# Shaping a nanobody against a lytic transglycosylase domain

Our starting design is a 126-residue nanobody set against a lytic transglycosylase domain-containing protein from Puniceicoccales. Every structure and outcome here is a computed prediction, with no laboratory measurement behind it.

Target sequence: MKQFLKKLINHPTWFCLTCLTLGSLTGLLNGLSSRPSAPRPATPERVWRYIAQEAPKRGIDPQFVYAIAWAESSLNPRASSGYANGMMQLSEIAWDEVSNTSYQLAWNWHTNVYVAIDYLAFCKNFLEQNGHFSYPLLAACYRYGPYKVKAANYSLSQLPAPSNRIYQQLFAGNTAPVKTP

Starting nanobody: QVQLVESGGGPVEAGGSLRLSCAASGRTSRIRAYAWFRQAPGKEREFLSVLFLKKNRQSIADSVKGRFTMSRDPAKITVYLQMNGLKPEDTAVYYCAAITHAIKGDYRDPENYDDWGQGTQVTVSS

Predicted structure:
């Protein structure tokens, strides 16, 4: 293991030596990976559990995030529209707004979901700073972009109507339109 | 607000080269990406290339890959489009555009760009 030492990783989960070592390893590992381990397969139960853990840390309803994951990709970590990638269908510009990690990690569903929750938190803060936070408007920010929502004067009726049934329910004020496992 | 001014267009013979420039001014620190588009007569605006500034990563449309190259001079707040092996079908007005806000939308869609230059004409004779 260690000369030595480091690596803790692999097998997993270990880690290190002095106060400097702990701080230095965290800093160094952030340059190599935004996550401590490889993602597990994307089952509905695992995706829900991860979202339930992470979304509340940013003050976002985890059932809302889970509904977005279903609306955007049906939980498919390999989904792509050519400009948006992964489970939450993040574009590179949205990714770069909230993450310093490589956009190639968009194919890793843990990282994709993590970054998407940070992007939702960015959109929530945008709405709050303008005095307009609601979950329907947060869904509109995620689907169309926060500046499109601002240009529509925070009115859902002035935005294109979504054809996706989950987004239709989110816009109508149902924050949890998808059953969780 | 960002102002964008294109230059370097003009007539060129087939097989020739041009280098377009796009100088940015105003609130340039808000720019997240630059892109080049072109519009031929009677056609819709066509995406050519994008430069994502945070990680300095490019994407170039398949239709011009290998002939067109995008680059940036951050000291002058200028992006360039180098166009080689020009063909008559490259005749168009060439536009520089910028994204100054976080967006999730398709960067190849002109509707997602709020800041545009006036365009520069490129005319390729056969």
């Amino acid at each position: 293991m260690k000369q030595f030492l480091k690596k803790l990783i692999n097998h997993p989960t270990w880690f290190c030596l002095t106060c400097l070592t702990l701080g230095s390893l965290t800093g160094l590992l952030n340059g190599l990976s935004s996550r401590p381990s490889a993602p597990r397969p994307a089952t509905p139960e695992r995706v829900w559990r991860y979202i339930a853990q992470e979304a509340p840390k940013r003050g976002i309803d985890p059932q809302f995030v889970y509904a977005i994951a279903w609306a955007e990709s049906s939980l498919n970590p390999r989904a792509s529209s050519g400009y948006a990638n992964g489970m939450m269908q993040l574009s590179e510009i949205a990714w770069d707004e909230v993450s310093n990690t490589s956009y190639q990690l968009a194919w890793n569903w843990h990282t994709n979901v993590y970054v998407a929750i940070d992007y939702l938190a960015f959109c929530k803060n945008f709405l709050e700073q303008n005095g307009h936070f609601s979950y329907p408007l947060l869904a509109a920010c995620y689907r169309y972009g926060p500046y499109k929502v601002k240009a529509a004067n925070y009115s859902l009726s002035q935005l294109p109507a979504p054809s996706n049934r989950i987004y239709q329910q989110l816009f109508a004020g149902n924050t949890a339109p998808v059953k969780t496992p | 607000q960002v102002q964008l001014v294109e230059s370097g267009g003009g007539p060129v013979e087939a097989g020739g080269s041009l280098r377009l420039s796009c100088a940015a001014s105003g609130r340039t620190s808000r720019i997240r990406a630059y892109a080049w588009f072109r519009q031929a007569p009677g056609k819709e605006r066509e995406f050519l290339s994008v430069l994502f500034l945070k990680k300095n990563r490019q994407s170039i449309a398949d239709s011009v890959k290998g002939r067109f190259t995008m680059s940036r001079d951050p000291a002058k707040i200028t992006v360039y489009l180098q166009m080689n092996g020009l063909k008559p079908e490259d005749t168009a007005v060439y536009y520089c555009a910028a994204i100054t806000h976080a967006i999730k939308g398709d960067y190849r869609d002109p509707e997602n760009y709020d800041d545009w230059g006036q365009g520069t004409q490129v005319t390729v004779s056969s």

Residues are numbered sequentially along each chain, not by an antibody scheme. All three binding loops meet the target helix spanning Glu92 to Glu97. CDR1 and CDR2 bring positive charges to its acidic side chains, while CDR3 lies against target Ile93 and reaches several nearby tyrosines. Each design is compared with the parent sequence, meaning the best so far.

## 1. Positions 54, 103 and 104

Due to the mutations lysine 54 to serine, isoleucine 103 to phenylalanine and lysine 104 to threonine, the predicted interaction is severely undermined. In the parent, Lys54 hydrogen-bonds to target Asp96 and Asn100, Ile103 rests on target Ile93, and Lys104 pairs with target Glu72. The variant cannot be placed reliably, and no single mutation can be blamed.

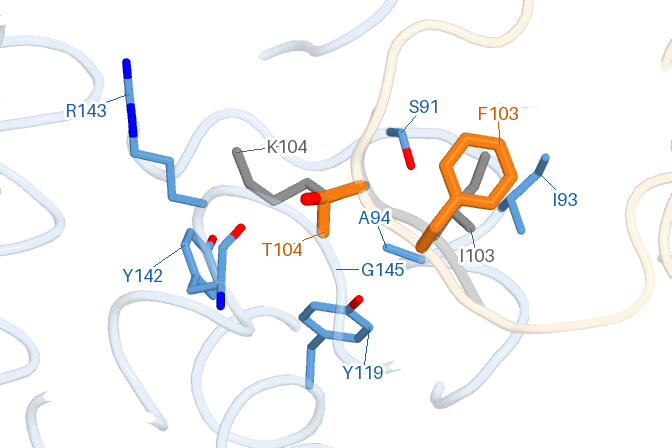
Lysine 104 to threonine and isoleucine 103 to phenylalanine, overlaid on the parent pose near target Ile93 and Tyr142, with old side chains gray, new ones orange and target residues blue. Here and below, any dashes link polar atoms that lie close in one sampled model; only those that persist from model to model count as bonds in the text.

## 2. Positions 32, 106 and 107

The binder with arginine 32 to aspartate, aspartate 106 to asparagine and tyrosine 107 to isoleucine is a far weaker predicted hit than the parent sequence. Its pose is uncertain. Arg32 normally forms a salt bridge with target Glu97, which aspartate may repel, and the other two positions normally lean on target Tyr83.

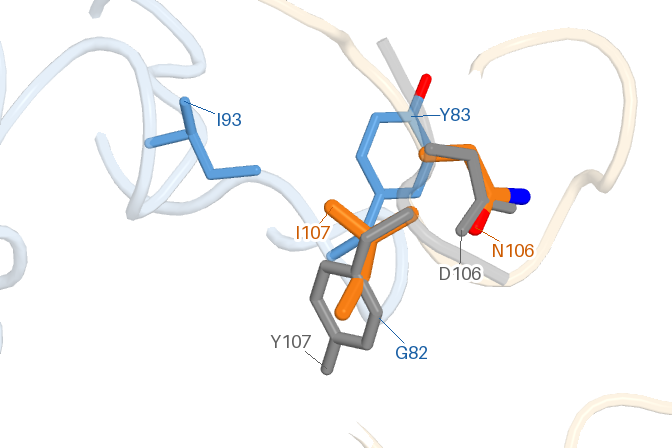
Tyrosine 107 to isoleucine and aspartate 106 to asparagine, overlaid on the parent pose near target Tyr83.

## 3. Positions 103, 104 and 107

The variant with isoleucine 103 to phenylalanine, lysine 104 to aspartate and tyrosine 107 to tryptophan shows greatly reduced predicted binding. Both new rings touch target Ile93. Asp104 gives up the salt bridge to target Glu72 and hydrogen-bonds to target Ser91. A negative charge may be costly here, though the larger rings could also contribute.

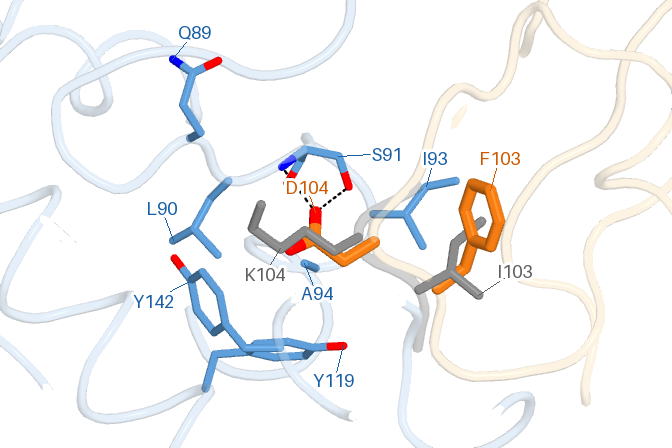
Lysine 104 to aspartate and isoleucine 103 to phenylalanine beside target Ser91, Ile93 and Tyr119.

## 4. Position 106

Changing aspartate 106 to alanine likely makes the nanobody a much looser binder. Asp106 lies against target Tyr83, and without it no dependable pose emerges. That contact hardly explains so large an effect; perhaps aspartate also supports the shape of CDR3.

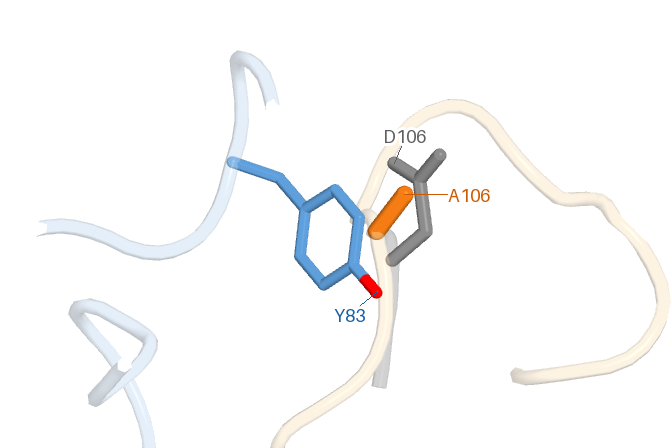
Aspartate 106 to alanine, overlaid on the parent pose beside target Tyr83.

## 5. Positions 32, 105 and 108

Due to arginine 32 to tyrosine, glycine 105 to asparagine and arginine 108 to leucine, the modelled interaction is badly undermined. In the parent, Gly105 only grazes the target, while Arg32 pairs with target Glu97 and Arg108 hydrogen-bonds to the backbone of target Ser81. Losing the arginines is a plausible cause, but the new pose is too uncertain to tell.

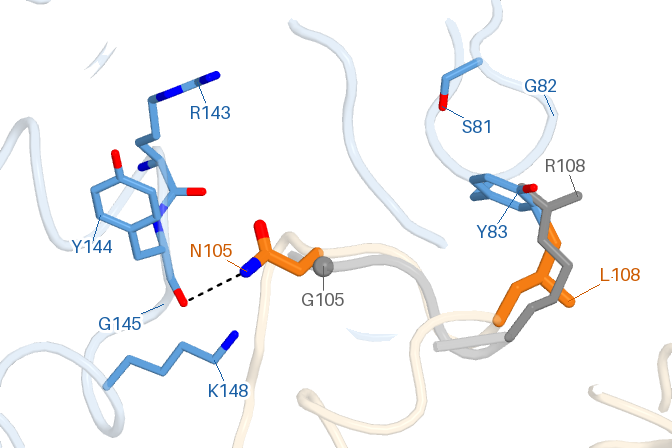
Glycine 105 to asparagine and arginine 108 to leucine near target Ser81, Tyr83 and Tyr144.

## 6. Positions 57, 99 and 106

The binder with arginine 57 to isoleucine, isoleucine 99 to valine and aspartate 106 to arginine is a much weaker predicted hit, with no settled pose. These mutations remove the charge paired with target Glu92, shorten a side chain touching target Ile93, and reverse the charge beside target Tyr83. Design 4 suggests that losing Asp106 could suffice.

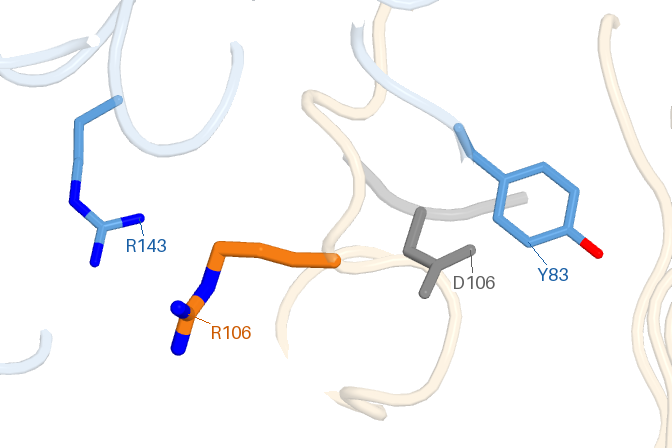
Aspartate 106 to arginine near target Tyr83 and Arg143.

## 7. Position 32

The arginine 32 to lysine variant shows sharply reduced predicted binding. Lysine keeps the salt bridge to target Glu97 but loses the packing against target Ile93. In CDR3, Lys104 gains contact with target Arg143, while Ala102 leaves target Phe122 and Ile103 loses its backbone bond to target Ala94. Charge alone seems insufficient: arginine's broad, flat tip probably helps seat the binder.

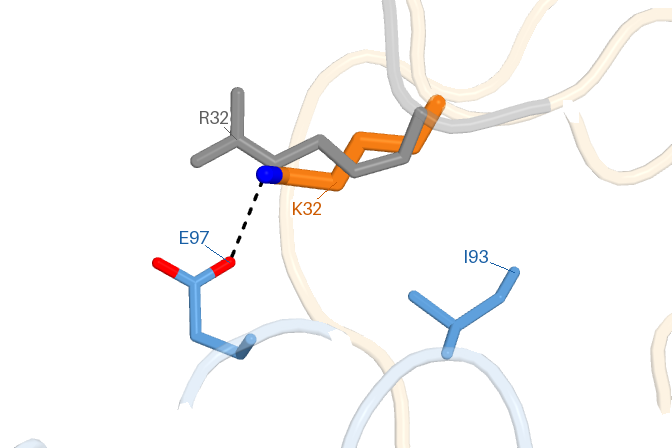
Arginine 32 to lysine beside target Ile93 and Glu97.

## 8. Positions 55, 57 and 108

Changing lysine 55 to tyrosine, arginine 57 to isoleucine and arginine 108 to histidine likely makes a far looser binder. No trustworthy pose results. The parent's Lys55 and Arg57 form salt bridges with target Asp96 and Glu92, respectively, so uncharged replacements plausibly suit this acidic helix poorly.

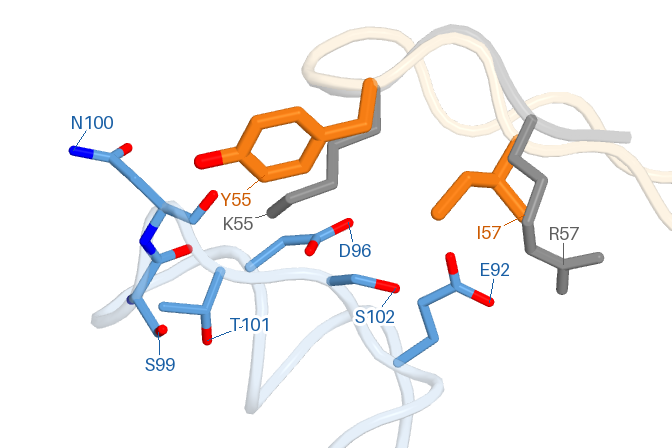
Lysine 55 to tyrosine and arginine 57 to isoleucine, overlaid on the parent pose near target Glu92 and Asp96.

## 9. Position 104

Due to the mutation lysine 104 to asparagine, the predicted interaction is reinforced. Asn104 gives up lysine's contacts with target Glu72 and Tyr142 but keeps the hydrogen bond to the backbone of target Gln89. It adds bonds to target Ser91 and Tyr119 and nestles against target Leu90, Ala94 and Tyr119, although binder Ile103 loses its own bond to Ser91.

A compact neutral amide, able both to donate and to accept hydrogen bonds, appears to suit this pocket. This design becomes the parent sequence.

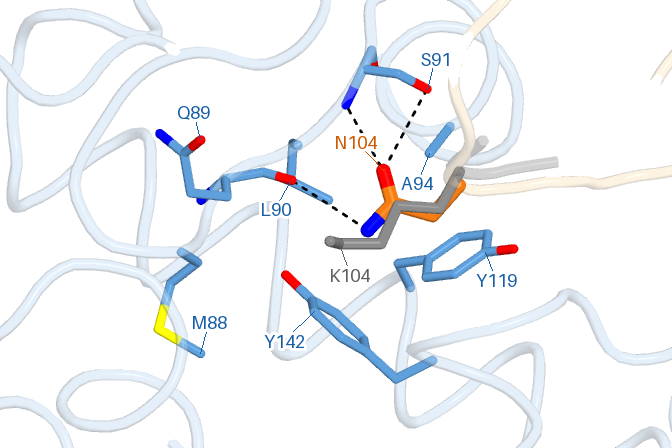
Lysine 104 to asparagine among target Gln89, Leu90, Ser91 and Tyr119.

## 10. Positions 52, 101 and 108

The binder with phenylalanine 52 to histidine, histidine 101 to tyrosine and arginine 108 to tyrosine is a far weaker predicted hit than the new parent. Tyr101 reaches target Phe126 as well as Tyr147, but His52 loses contact with target Glu92, and Tyr108 lacks the bond to target Ser81. Binder Lys55 also loses much of its hold on target Ser99 to Thr101. The losses apparently outweigh the gains.

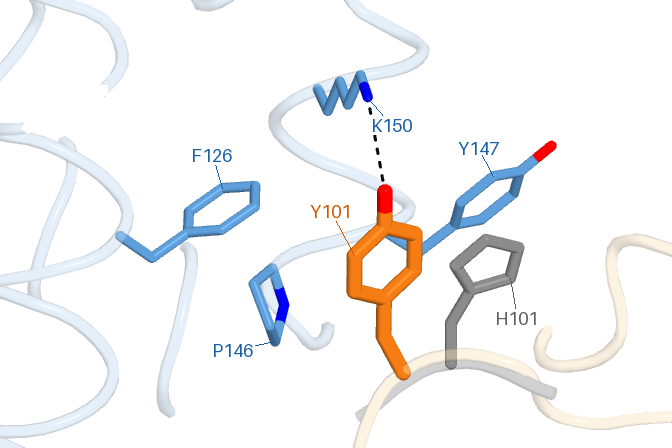
Histidine 101 to tyrosine near target Phe126 and Tyr147.

## 11. Positions 30, 55 and 101

The variant with arginine 30 to aspartate, lysine 55 to glycine and histidine 101 to glutamate shows greatly reduced computed binding. Position 30 has no steady target contact either way, and Glu101 still touches target Tyr147. Gly55, however, forfeits the salt bridge to target Asp96 and the bonds to target Ser99 and Thr101. The binder's more negative charge may also disfavor the acidic helix.

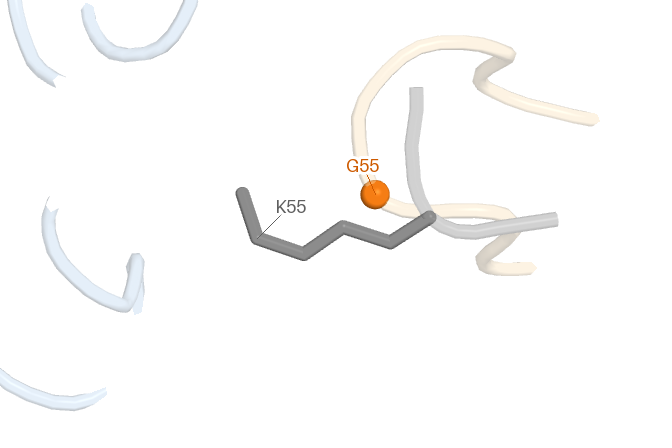
Lysine 55 to glycine, with the parent overlaid on the new pose and no target residue close enough to draw.

## 12. Position 101

Changing histidine 101 to glycine likely makes the nanobody a looser binder. Histidine rests against target Tyr147, which glycine only brushes. New contacts elsewhere, including binder Ala33 with target Ile93, do not compensate, suggesting that the ring's packing or a less flexible backbone matters.

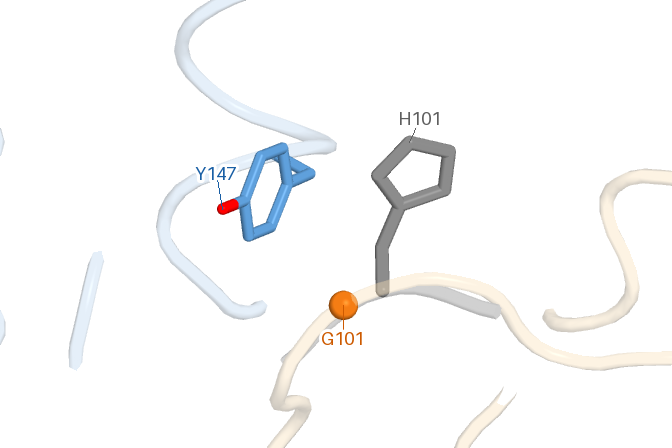
Histidine 101 to glycine beside target Tyr147.

## 13. Position 106

Due to the mutation aspartate 106 to glutamine, the modelled interaction is severely undermined. The pose is unreliable, so the fate of the contact with target Tyr83 is unknown. Since alanine also fares poorly, aspartate's particular charge and length may be needed.

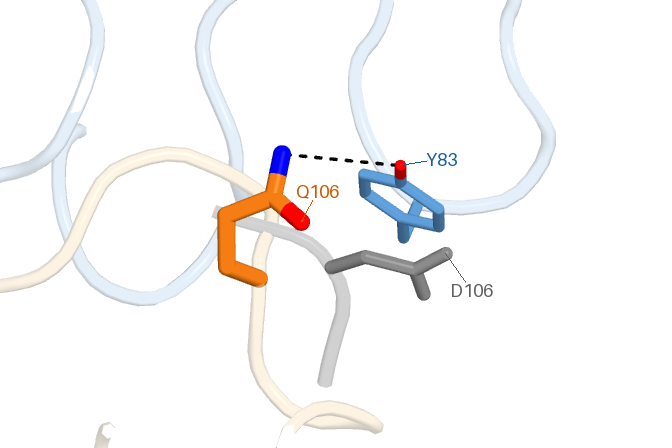
Aspartate 106 to glutamine beside target Tyr83.

## 14. Positions 57, 103 and 105

The binder with arginine 57 to threonine, isoleucine 103 to threonine and glycine 105 to glutamine is a stronger predicted hit than the parent sequence. Thr57 replaces the salt bridge to target Glu92 with a hydrogen bond. Thr103, branched like isoleucine, stays against target Ile93 and makes a backbone bond to target Ala94. Gln105 reaches target Tyr144, which glycine does not, and binder Tyr107 gains contact with target Ile93.

The added packing may explain the improvement, but no mutation is tested alone. All three are carried forward.

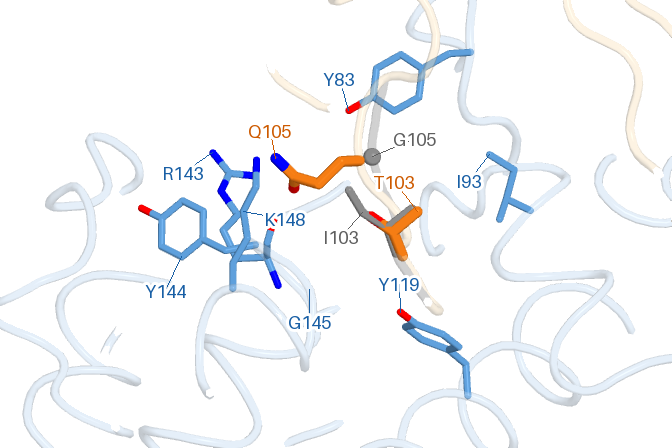
Isoleucine 103 to threonine and glycine 105 to glutamine near target Ile93 and Tyr144.

## 15. Positions 32, 52 and 57

The variant with arginine 32 to asparagine, phenylalanine 52 to tyrosine and threonine 57 to serine shows much reduced predicted binding. Tyr52 and Ser57 preserve their predecessors' contacts, whereas Asn32 scarcely reaches target Ile93 and Glu97. Binder Tyr107 and Arg108 also lose some packing. Given design 7, the missing Arg32 is the likeliest cause.

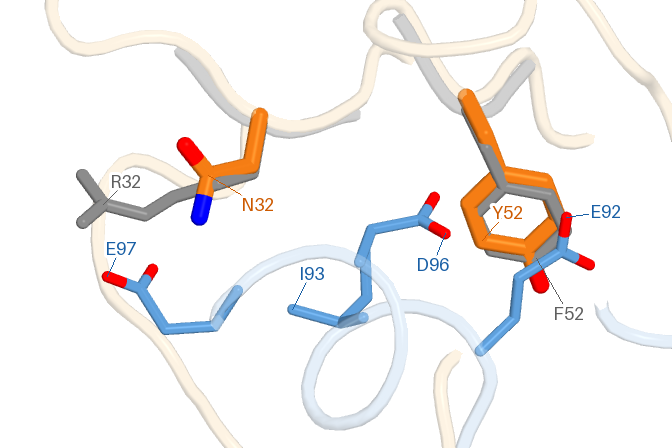
Phenylalanine 52 to tyrosine and arginine 32 to asparagine near target Glu92, Ile93 and Glu97.

## What the target wants from a binder

Design 14 is the best overall, with a confidently modelled interface and far better predicted binding than the start. It carries arginine 57 to threonine, isoleucine 103 to threonine, lysine 104 to asparagine and glycine 105 to glutamine.

Final nanobody: QVQLVESGGGPVEAGGSLRLSCAASGRTSRIRAYAWFRQAPGKEREFLSVLFLKKNTQSIADSVKGRFTMSRDPAKITVYLQMNGLKPEDTAVYYCAAITHATNQDYRDPENYDDWGQGTQVTVSS

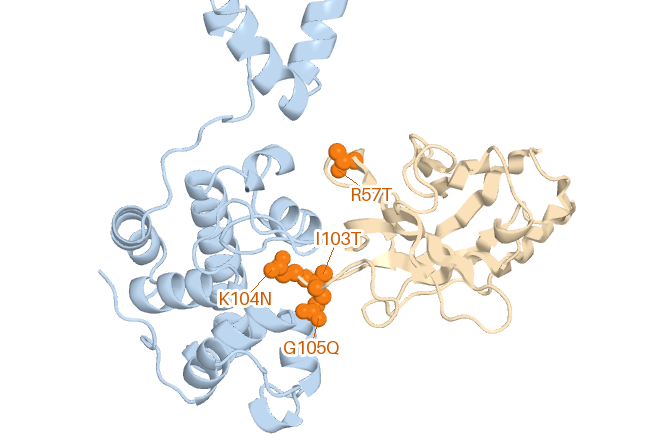
The final complex, with the target pale blue, the binder pale orange and the mutated side chains as orange spheres.

Along the acidic helix, the predictions favor arginine at binder position 32, meeting both target Ile93 and Glu97. The best design also retains Phe52 against the helix and Lys54 and Lys55 by target Asp96, though none is tested alone. Neutral threonines can serve at positions 57 and 103.

In CDR3, the predictions favor a small neutral amide at 104 for the pocket around target Ser91, a side chain such as histidine at 101 against target Tyr147, and aspartate at 106 beside target Tyr83. Binder Tyr107 and Arg108 also rest on Tyr83, and glutamine at 105 may help by reaching target Tyr144. The predictions argue against replacing binder Arg32 or Asp106, even with related residues, trimming position 101 to glycine, or removing several positive charges at once.